The starting design is a nanobody (VHH) of 115 residues, modelled against a mostly helical patch on a GGDEF domain-containing protein from Alcanivorax. The target sequence may represent just one domain of that protein.

Target sequence: MSQELQRRRRAIATGLTPYMNEPLLLEAISLWQQTYAERPRFSLQGFVSELCQMFDLGERRHQIHMSLVQAMTLSEQELADDPLAGSEENPAREHPCSQAFEQIMRSLWEGIGARAASQLRLDMAAQLRSNQVGAETRLTMEYWLQAPERPLAPLTLAALRDQLNRTYVLLCERLGPVEADQQLKAAYQNALQTRIDPTALRQLL

Starting nanobody: QLQLVESGGGLVQAGGSMRLSCAASRNINLFTVGWHRQAPGKQRELVAKISKHYKYYADSVKGRFTISRDNTKNTVYLQMNSLKVEDTAVYYCAARNILTDEYYWGQGTQVTVSS

Predicted starting complex, target first:
């Protein structure tokens, strides 16, 4: 739980409250947290654009943008309560790490070539039968590996780290340790060049 | 993000044995973990390292030192046998993340070998 992330959520909620009801507000906060939370403050233009398109608020685009800019400068006492406070599981933190895992895997599969990637995915699926892999992780990973173009459903950081570790072992078995290190390192570096949250990538590793 | 805590150092007579432990705060499979030492007036040198795939030993310790790890405890060990006075040093545990190349160091533990 980041105090800075919580403050930014409160600022986003404060700036959006005049323009949407609570169900839409929660949906907008989820979009921001999932897609925009780790971007610099100036990326609010992209967030506002997507909100306005999604919720048909184009006529109020300028007002919404200015409201958000103003809300970012408010003191702690002036901000609305965090709309996601009290959640024991923070979806934004777990979802960015699941997105980071997805991106590392996609980058790895691209780097080793289609045949090796297909074989590695079969190995990844096979290792899920281990009694050391929890049922939730197994079901989530099995479903995702069958259709990896779809988003990976959220997993805990511990589960993602375990799966990354197991994938590394499998990669070493296929490529040998020197090439495996090189390919996984390249996948990490390529993932850093995407829109993936670099803090989530670091936490995963 | 990775914390390393060494233990097991102390005073030992030449010819004796000692085991150092390096406890990591999390799983170390994506790390190469090693022991370095720095004797008084000398530069720090690599003694041994271990990864998932291999072990390495400096020539000065081959046959006398054994590095191993216990993945269930996230701990790396250095078993030091047939100790010599020239093994006297501060021993540091170090881990390198194989993806980021970031290094993490412990605080060190003193090993003193008396004649």
């Amino acid at each position: 739980m980041s105090q800075e992330l919580q403050r930014r959520r409160r600022a986003i909620a404060t700036g959006l409250t005049p323009y949407m009801n609570e169900p839409l507000l929660l949906e907008a906060i989820s979009l921001w947290q999932q897609t925009y939370a780790e971007r610099p403050r100036f990326s609010l233009q992209g967030f506002v654009s997507e909100l306005c398109q999604m919720f048909d608020l184009g006529e109020r685009r300028h007002q919404i943008h200015m409201s958000l800019v103003q809300a970012m400068t408010l003191s702690e006492q002036e901000l609305a309560d965090d709309p996601l406070a009290g959640s024991e599981e923070n979806p934004a933190r777990e979802h960015p790490c699941s997105q980071a895992f997805e991106q590392i895997m996609r980058s790895l599969w691209e780097g080793i070539g289609a045949r090796a990637a297909s074989q590695l995915r079969l190995d990844m699926a096979a290792q899920l039968r281990s009694n050391q892999v929890g049922a939730e992780t197994r079901l989530t990973m099995e479903y995702w590996l069958q259709a990896p173009e779809r988003p990976l459903a959220p997993l805990t950081l511990a589960a993602l780290r375990d799966q990354l570790n197991r994938t590394y072992v499998l990669l070493c078995e296929r490529l040998g340790p020197v090439e495996a290190d090189q390919q996984l390192k390249a996948a990490y570096q390529n993932a850093l060049q995407t829109r993936i949250d670099p803090t989530a990538l670091r936490q995963l590793l | 993000q990775l914390q390393l805590v060494e233990s097991g150092g102390g005073l030992v007579q030449a010819g004796g044995s000692m085991r150092l432990s390096c406890a990591a705060s999390r799983n170390i499979n994506l790390f190469t973990v090693g022991w370095h030492r720095q004797a008084p007036g000398k530069q720090r040198e690599l003694v041994a390292k271990i990864s998932k795939h291999y072990k390495y030993y400096a020539d000065s310790v081959k046959g006398r030192f054994t590095i191993s790890r216990d993945n269930t405890k996230n701990t790396v060990y250095l078993q030091m046998n047939s100790l010599k006075v020239e093994d006297t040093a501060v021993y540091y545990c170090a881990a390198r993340n194989i993806l980021t190349d970031e290094y993490y160091w412990g605080q060190g533990t003193q090993v003193t070998v008396s004649s």

All structures and outcomes here come from a structural model, so they are plausible predictions that no experiment has checked.

All three binding loops reach the target. In CDR1, R26 lies against the target's R161, N29 hydrogen-bonds to N165, and L30 rests on L164 and Y168. In CDR2, K52 touches the target's V169, while H53 meets C172 and P177. CDR3 sets I98, L99 and T100 against the target's Y168, L184, K185, Y188 and L205. Around them, N97 hydrogen-bonds to the L205 backbone, and D101 and E102 form salt bridges with K185 and R202, respectively.

Each mutant is made from the best design so far, called the reference, and compared with it. Mutations are always in the nanobody, and residues numbered above 115 always belong to the target.

## Mutant 1: L99->E

L99 in CDR3 sits against the target's L184, K185 and L205. Replacing it with glutamate is predicted to impair binding severely. The model finds no reliable placement for the mutant, probably because a carboxylate is costly to bury between leucines, even with a lysine nearby.

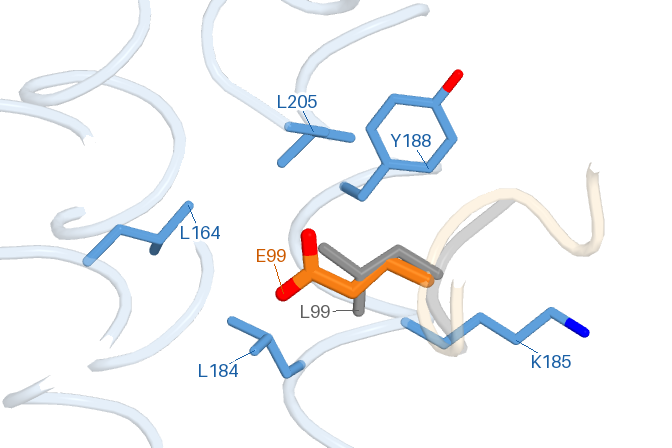
L99->E is laid onto the reference pose, with the old side chain gray, the new one orange, and target residues including L184, K185 and L205 blue. These views use one predicted model apiece and draw its polar contacts as dashes; the discussion ignores those that don't recur across predictions.

## Mutant 2: R26->H

R26 in CDR1 touches the similarly charged R161 and hydrogen-bonds to the L205 backbone. Histidine here leaves predicted binding about the same. It keeps the R161 contact but loses the hydrogen bond, a loss that reduced repulsion may offset.

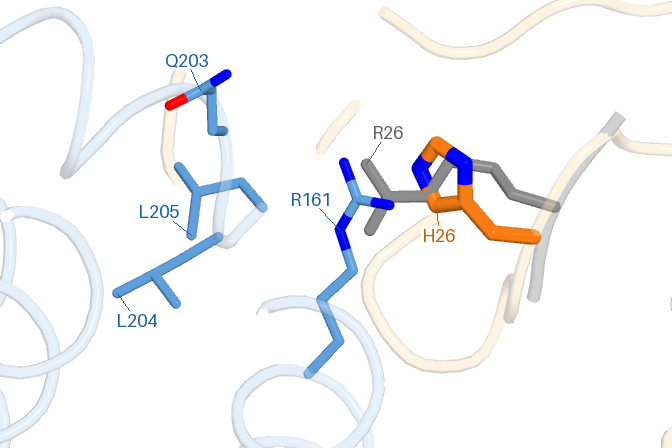
R26->H is shown with the target's R161, Q203, L204 and L205.

## Mutant 3: H53->W

Tryptophan replaces H53, the CDR2 residue resting on C172 and P177. No real change in binding is expected. W53 touches only P177, and L99 picks up Y188. One flat ring seems able to stand in for another.

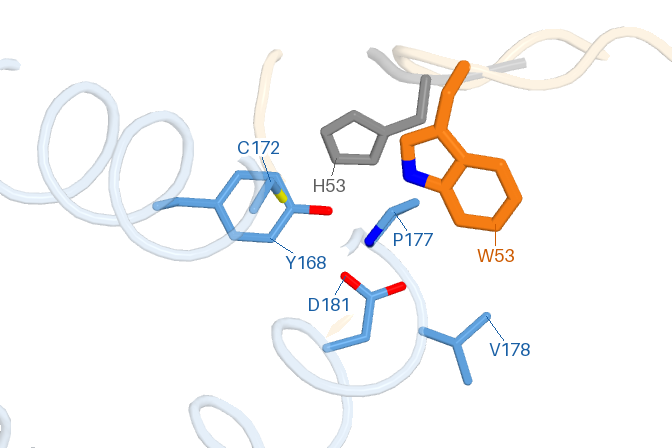
H53->W appears among target residues including Y168, C172 and P177.

## Mutant 4: N29->S

N29 in CDR1 hydrogen-bonds to the target's N165. Shortening it to serine is predicted to make little difference to binding. S29 still touches N165 without that bond, and L99 again gains Y188, which suggests that the bond contributes little.

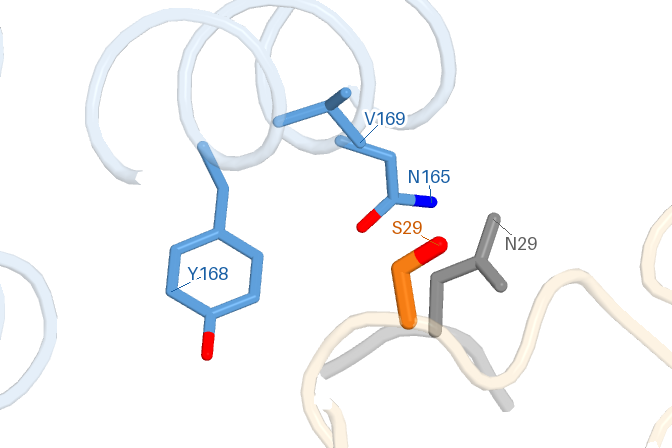
N29->S is shown beside the target's N165, Y168 and V169.

## Mutant 5: N27->Y

N27 in CDR1 only grazes N165. Tyrosine in its place is predicted to impair binding. The mutant has no dependable pose, so contacts cannot explain the result, although the ring may be too bulky for this part of the loop.

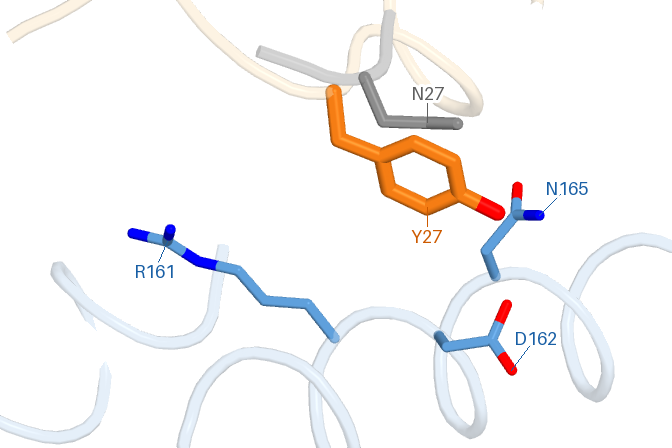
N27->Y is overlaid on the reference pose near the target's R161, D162 and N165.

## Mutant 6: H53->L

H53, still against C172 and P177, now becomes leucine. The model predicts impaired binding and cannot settle on a docked arrangement. Since tryptophan is tolerated, a flat ring may matter more here than hydrophobicity alone.

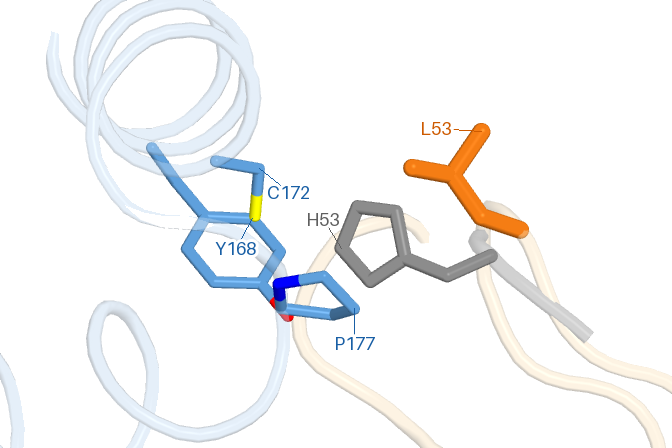
H53->L is laid onto the reference pose beside the target's Y168, C172 and P177.

## Mutant 7: N29->I

Isoleucine replaces N29, the hydrogen-bond partner of N165. This mutation is predicted to improve binding, and the mutant becomes the reference. I29 leans against N165, and the nanobody shifts on the target. A branched side chain may fit this helix surface more closely than asparagine or serine does.

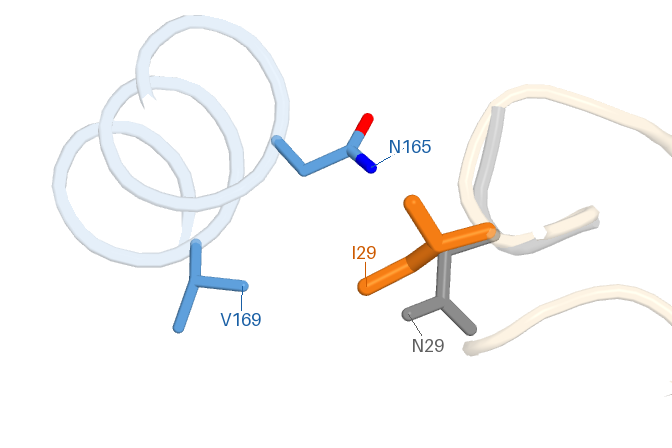
N29->I is shown with the target's N165 and V169, the old binder laid onto the new pose.

## Mutant 8: N97->Q

N97 in CDR3 hydrogen-bonds to the backbone of L205. Lengthening it to glutamine has no clear effect on predicted binding. Q97 lies against L205 instead, and L99 loses its K185 contact. The new packing may roughly repay what is lost.

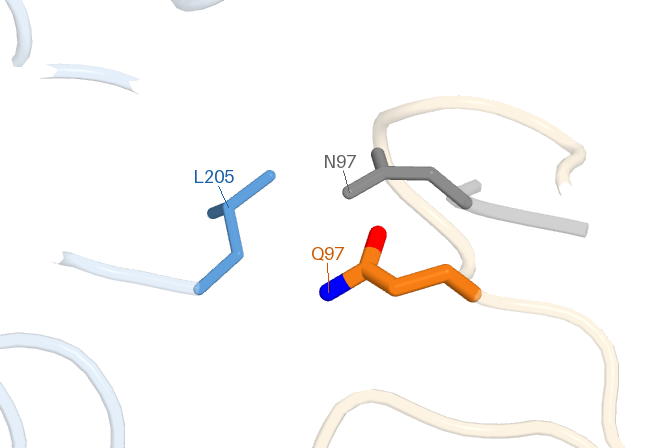
N97->Q is shown next to the target's L205.

## Mutant 9: R26->E

Glutamate reverses the charge of R26, which lies beside R161 and bonds to the L205 backbone. Binding is predicted to be greatly impaired, and no trustworthy pose emerges. Attraction to R161 might seem attainable, but L205 ends the modelled chain, and its terminal carboxylate could repel glutamate while accepting arginine or histidine.

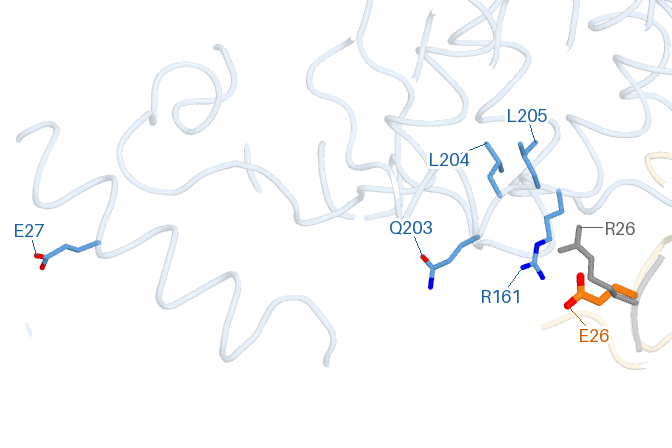
R26->E is drawn with the target's E27, R161, Q203, L204 and L205.

## Mutant 10: L99->I

In the current reference, L99 touches L184, K185, Y188 and L205. Its isomer isoleucine is predicted to improve binding and is carried forward with I29. I99 has the same partners, while neighboring T100 now reaches L205. Branching closer to the backbone may shape the loop to fit this largely nonpolar patch more snugly.

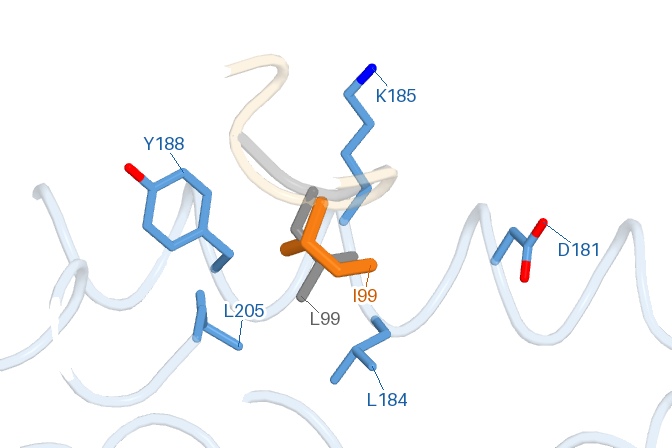
L99->I is shown among target residues including L184, K185, Y188 and L205, the old binder laid onto the new pose.

## Mutant 11: T32->N

T32 in CDR1 makes no lasting contact with the target. With asparagine there, predicted binding is essentially unchanged. N32 also stays clear, which probably explains the tolerance. In CDR2, K52 takes over the C172 contact from H53, which also loses a hydrogen bond that it makes to Y168 in the reference.

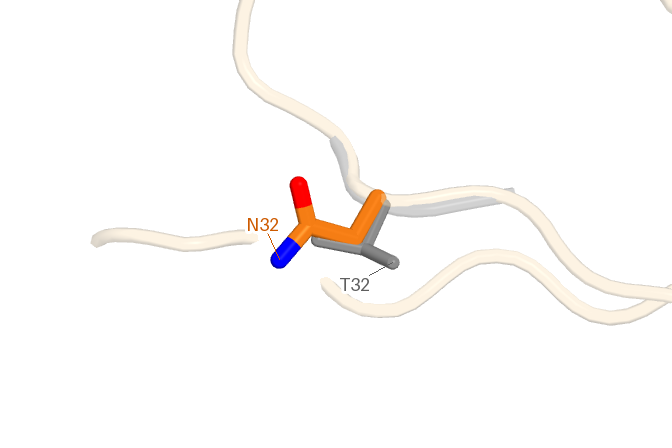
T32->N is shown with the old binder laid onto the new pose and no target residue close enough to draw.

## Mutant 12: I29->T

I29, which now lies on both N165 and Y168, becomes threonine. The model expects similar binding, so the reference keeps isoleucine. T29 holds both contacts, though I99 loses K185. Threonine and isoleucine both branch at the beta carbon, suggesting that shape counts for more here than a fully nonpolar surface.

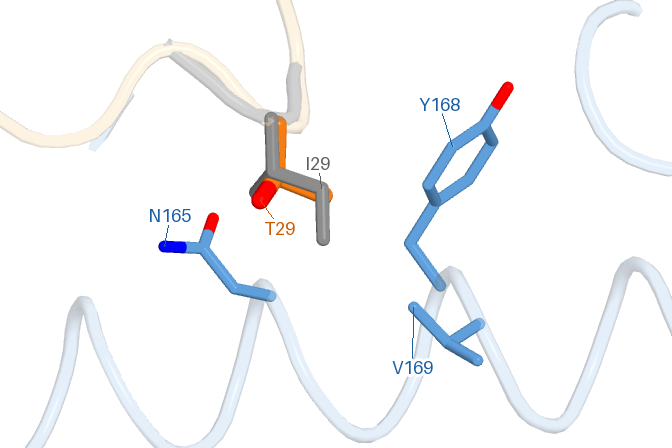
I29->T appears with the target's N165, Y168 and V169, the old binder laid onto the new pose.

## Mutant 13: N27->Y

Tyrosine again replaces N27, which still only brushes N165, this time in a nanobody carrying I29 and I99. The mutation is predicted to impair binding sharply. Y27 reaches D162, while H53 loses its hydrogen bond to Y168. Accommodating a large ring at the edge may disturb the fit elsewhere.

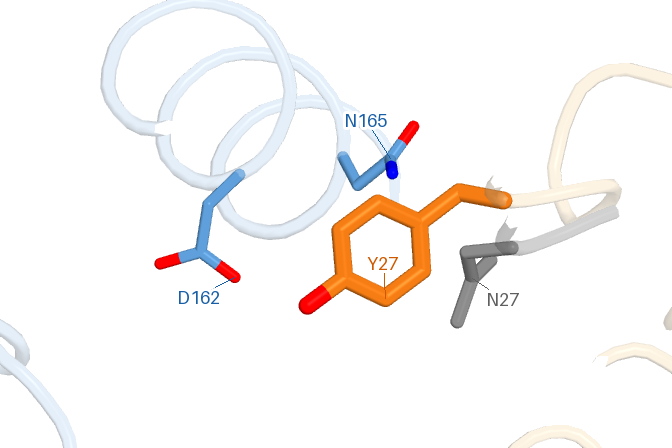
N27->Y is shown beside the target's D162 and N165.

## Mutant 14: S51->E

S51 in CDR2 has no persistent partner on the target. Glutamate here is predicted to improve binding, and it joins I29 and I99 in the reference.

E51 lies near the target's D181, a pairing of like charges that cannot itself explain the gain. However, K52 now forms a salt bridge with D181 and a hydrogen bond with Y168, and E102 settles against R202. Meanwhile, L30 leaves L164, and H53 gives up its Y168 bond and C172 contact. The benefit is probably indirect, arising from a rearrangement that puts K52 to better use.

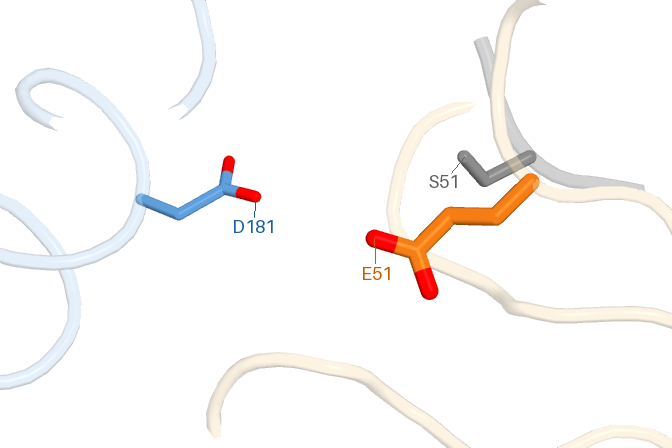
S51->E is shown near the target's D181.

## Mutant 15: T100->L

T100 in CDR3 rests on Y188 and L205. Exchanging it for leucine is predicted to impair binding. L100 touches the same residues, but E102 no longer fits closely against R202. The larger side chain may displace the loop, even though its chemistry suits these partners.

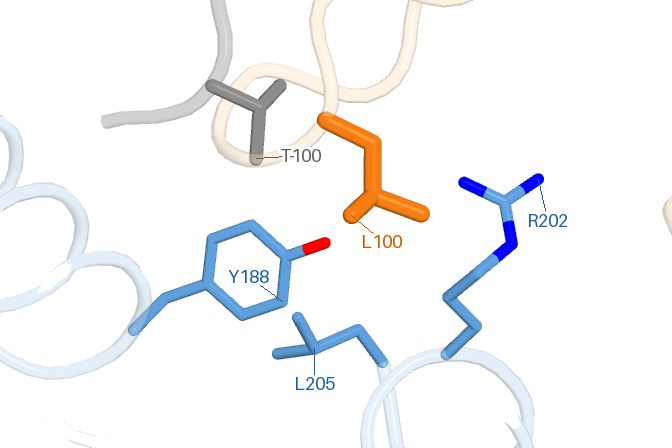
T100->L is drawn with the target's Y188, R202 and L205.

## Mutant 16: I99->L

I99, in contact with L184, K185, Y188 and L205, reverts to leucine. The predicted result is strongly impaired binding. L99 misses Y188 and E102 loses its packing against R202, although L30 regains L164 and I98 regains Y168. The reversal supports the inference that isoleucine's shape seats CDR3 better.

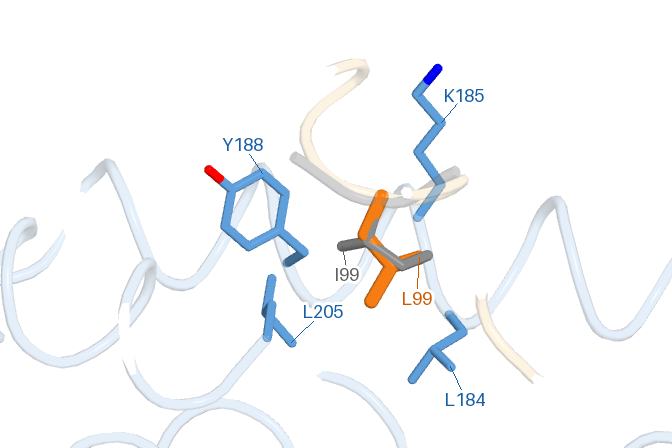
I99->L is shown with the target's L184, K185, Y188 and L205, the old binder laid onto the new pose.

## Mutant 17: K52->S

K52 hydrogen-bonds to Y168, lies along P177 and pairs with D181. Trimming it to serine is predicted to impair binding. S52 keeps only the Y168 bond, and E102 loses its packing against R202. New contacts from N27 to N165, L30 to L164 and I98 to Y168 do not compensate, suggesting that lysine's reach and charge matter.

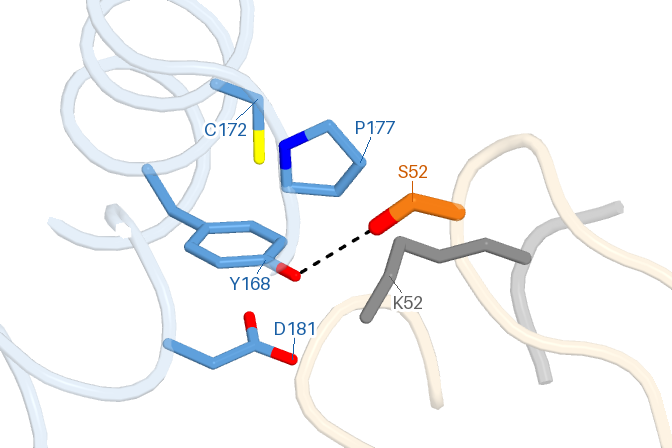
K52->S appears with the target's Y168, C172, P177 and D181.

## Mutant 18: R96->K

R96 in CDR3 does not consistently touch the target. Lysine is predicted to leave binding much as it is, and the reference stands. K96 likewise finds no steady partner, while I98 gains a contact with D181. A swap that preserves charge outside the contact surface seems easy to accommodate.

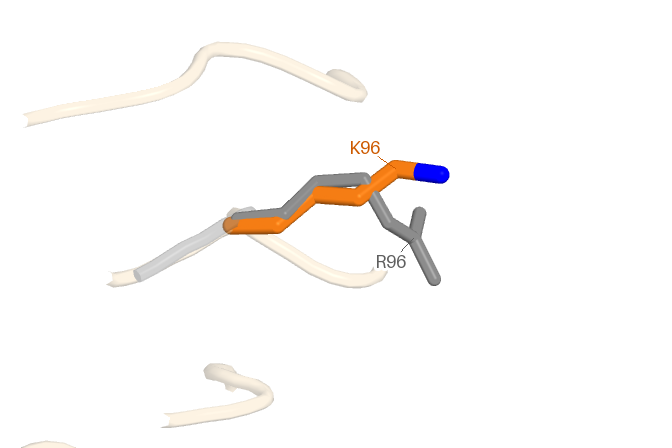
R96->K is shown with no target residue near enough to draw.

## The final design and what the target favors

The best design overall is mutant 14, which carries N29->I/S51->E/L99->I. It is predicted to bind far better than the starting nanobody, although the modelled interface is only moderately confident.

Final nanobody: QLQLVESGGGLVQAGGSMRLSCAASRNIILFTVGWHRQAPGKQRELVAKIEKHYKYYADSVKGRFTISRDNTKNTVYLQMNSLKVEDTAVYYCAARNIITDEYYWGQGTQVTVSS

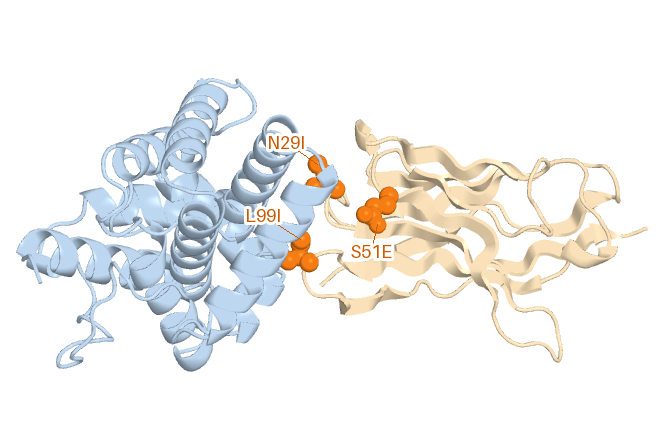
The final complex is shown with the target pale blue, the binder pale orange, and the side chains introduced by N29->I/S51->E/L99->I as orange spheres.

The predictions favor an interface built around isoleucine at nanobody position 99, set against the target's L184, K185, Y188 and L205. Beside it, compact threonine at 100 is preferred to leucine, while 97 accepts asparagine or glutamine. D101 and E102 retain salt bridges to K185 and R202, though no mutation tests their value.

In CDR1, the model favors a beta-branched residue at 29 against N165 and Y168, and arginine or histidine at 26. In CDR2, it favors lysine at 52 reaching Y168, P177 and D181, apparently helped by glutamate at 51.

The predictions argue against glutamate at 26 or 99, tyrosine at 27, serine at 52 and, in the starting pose, leucine at 53. They also caution against choosing a charge from the nearest target residue alone: glutamate beside R161 impairs modelled binding, whereas glutamate beside D181 improves it.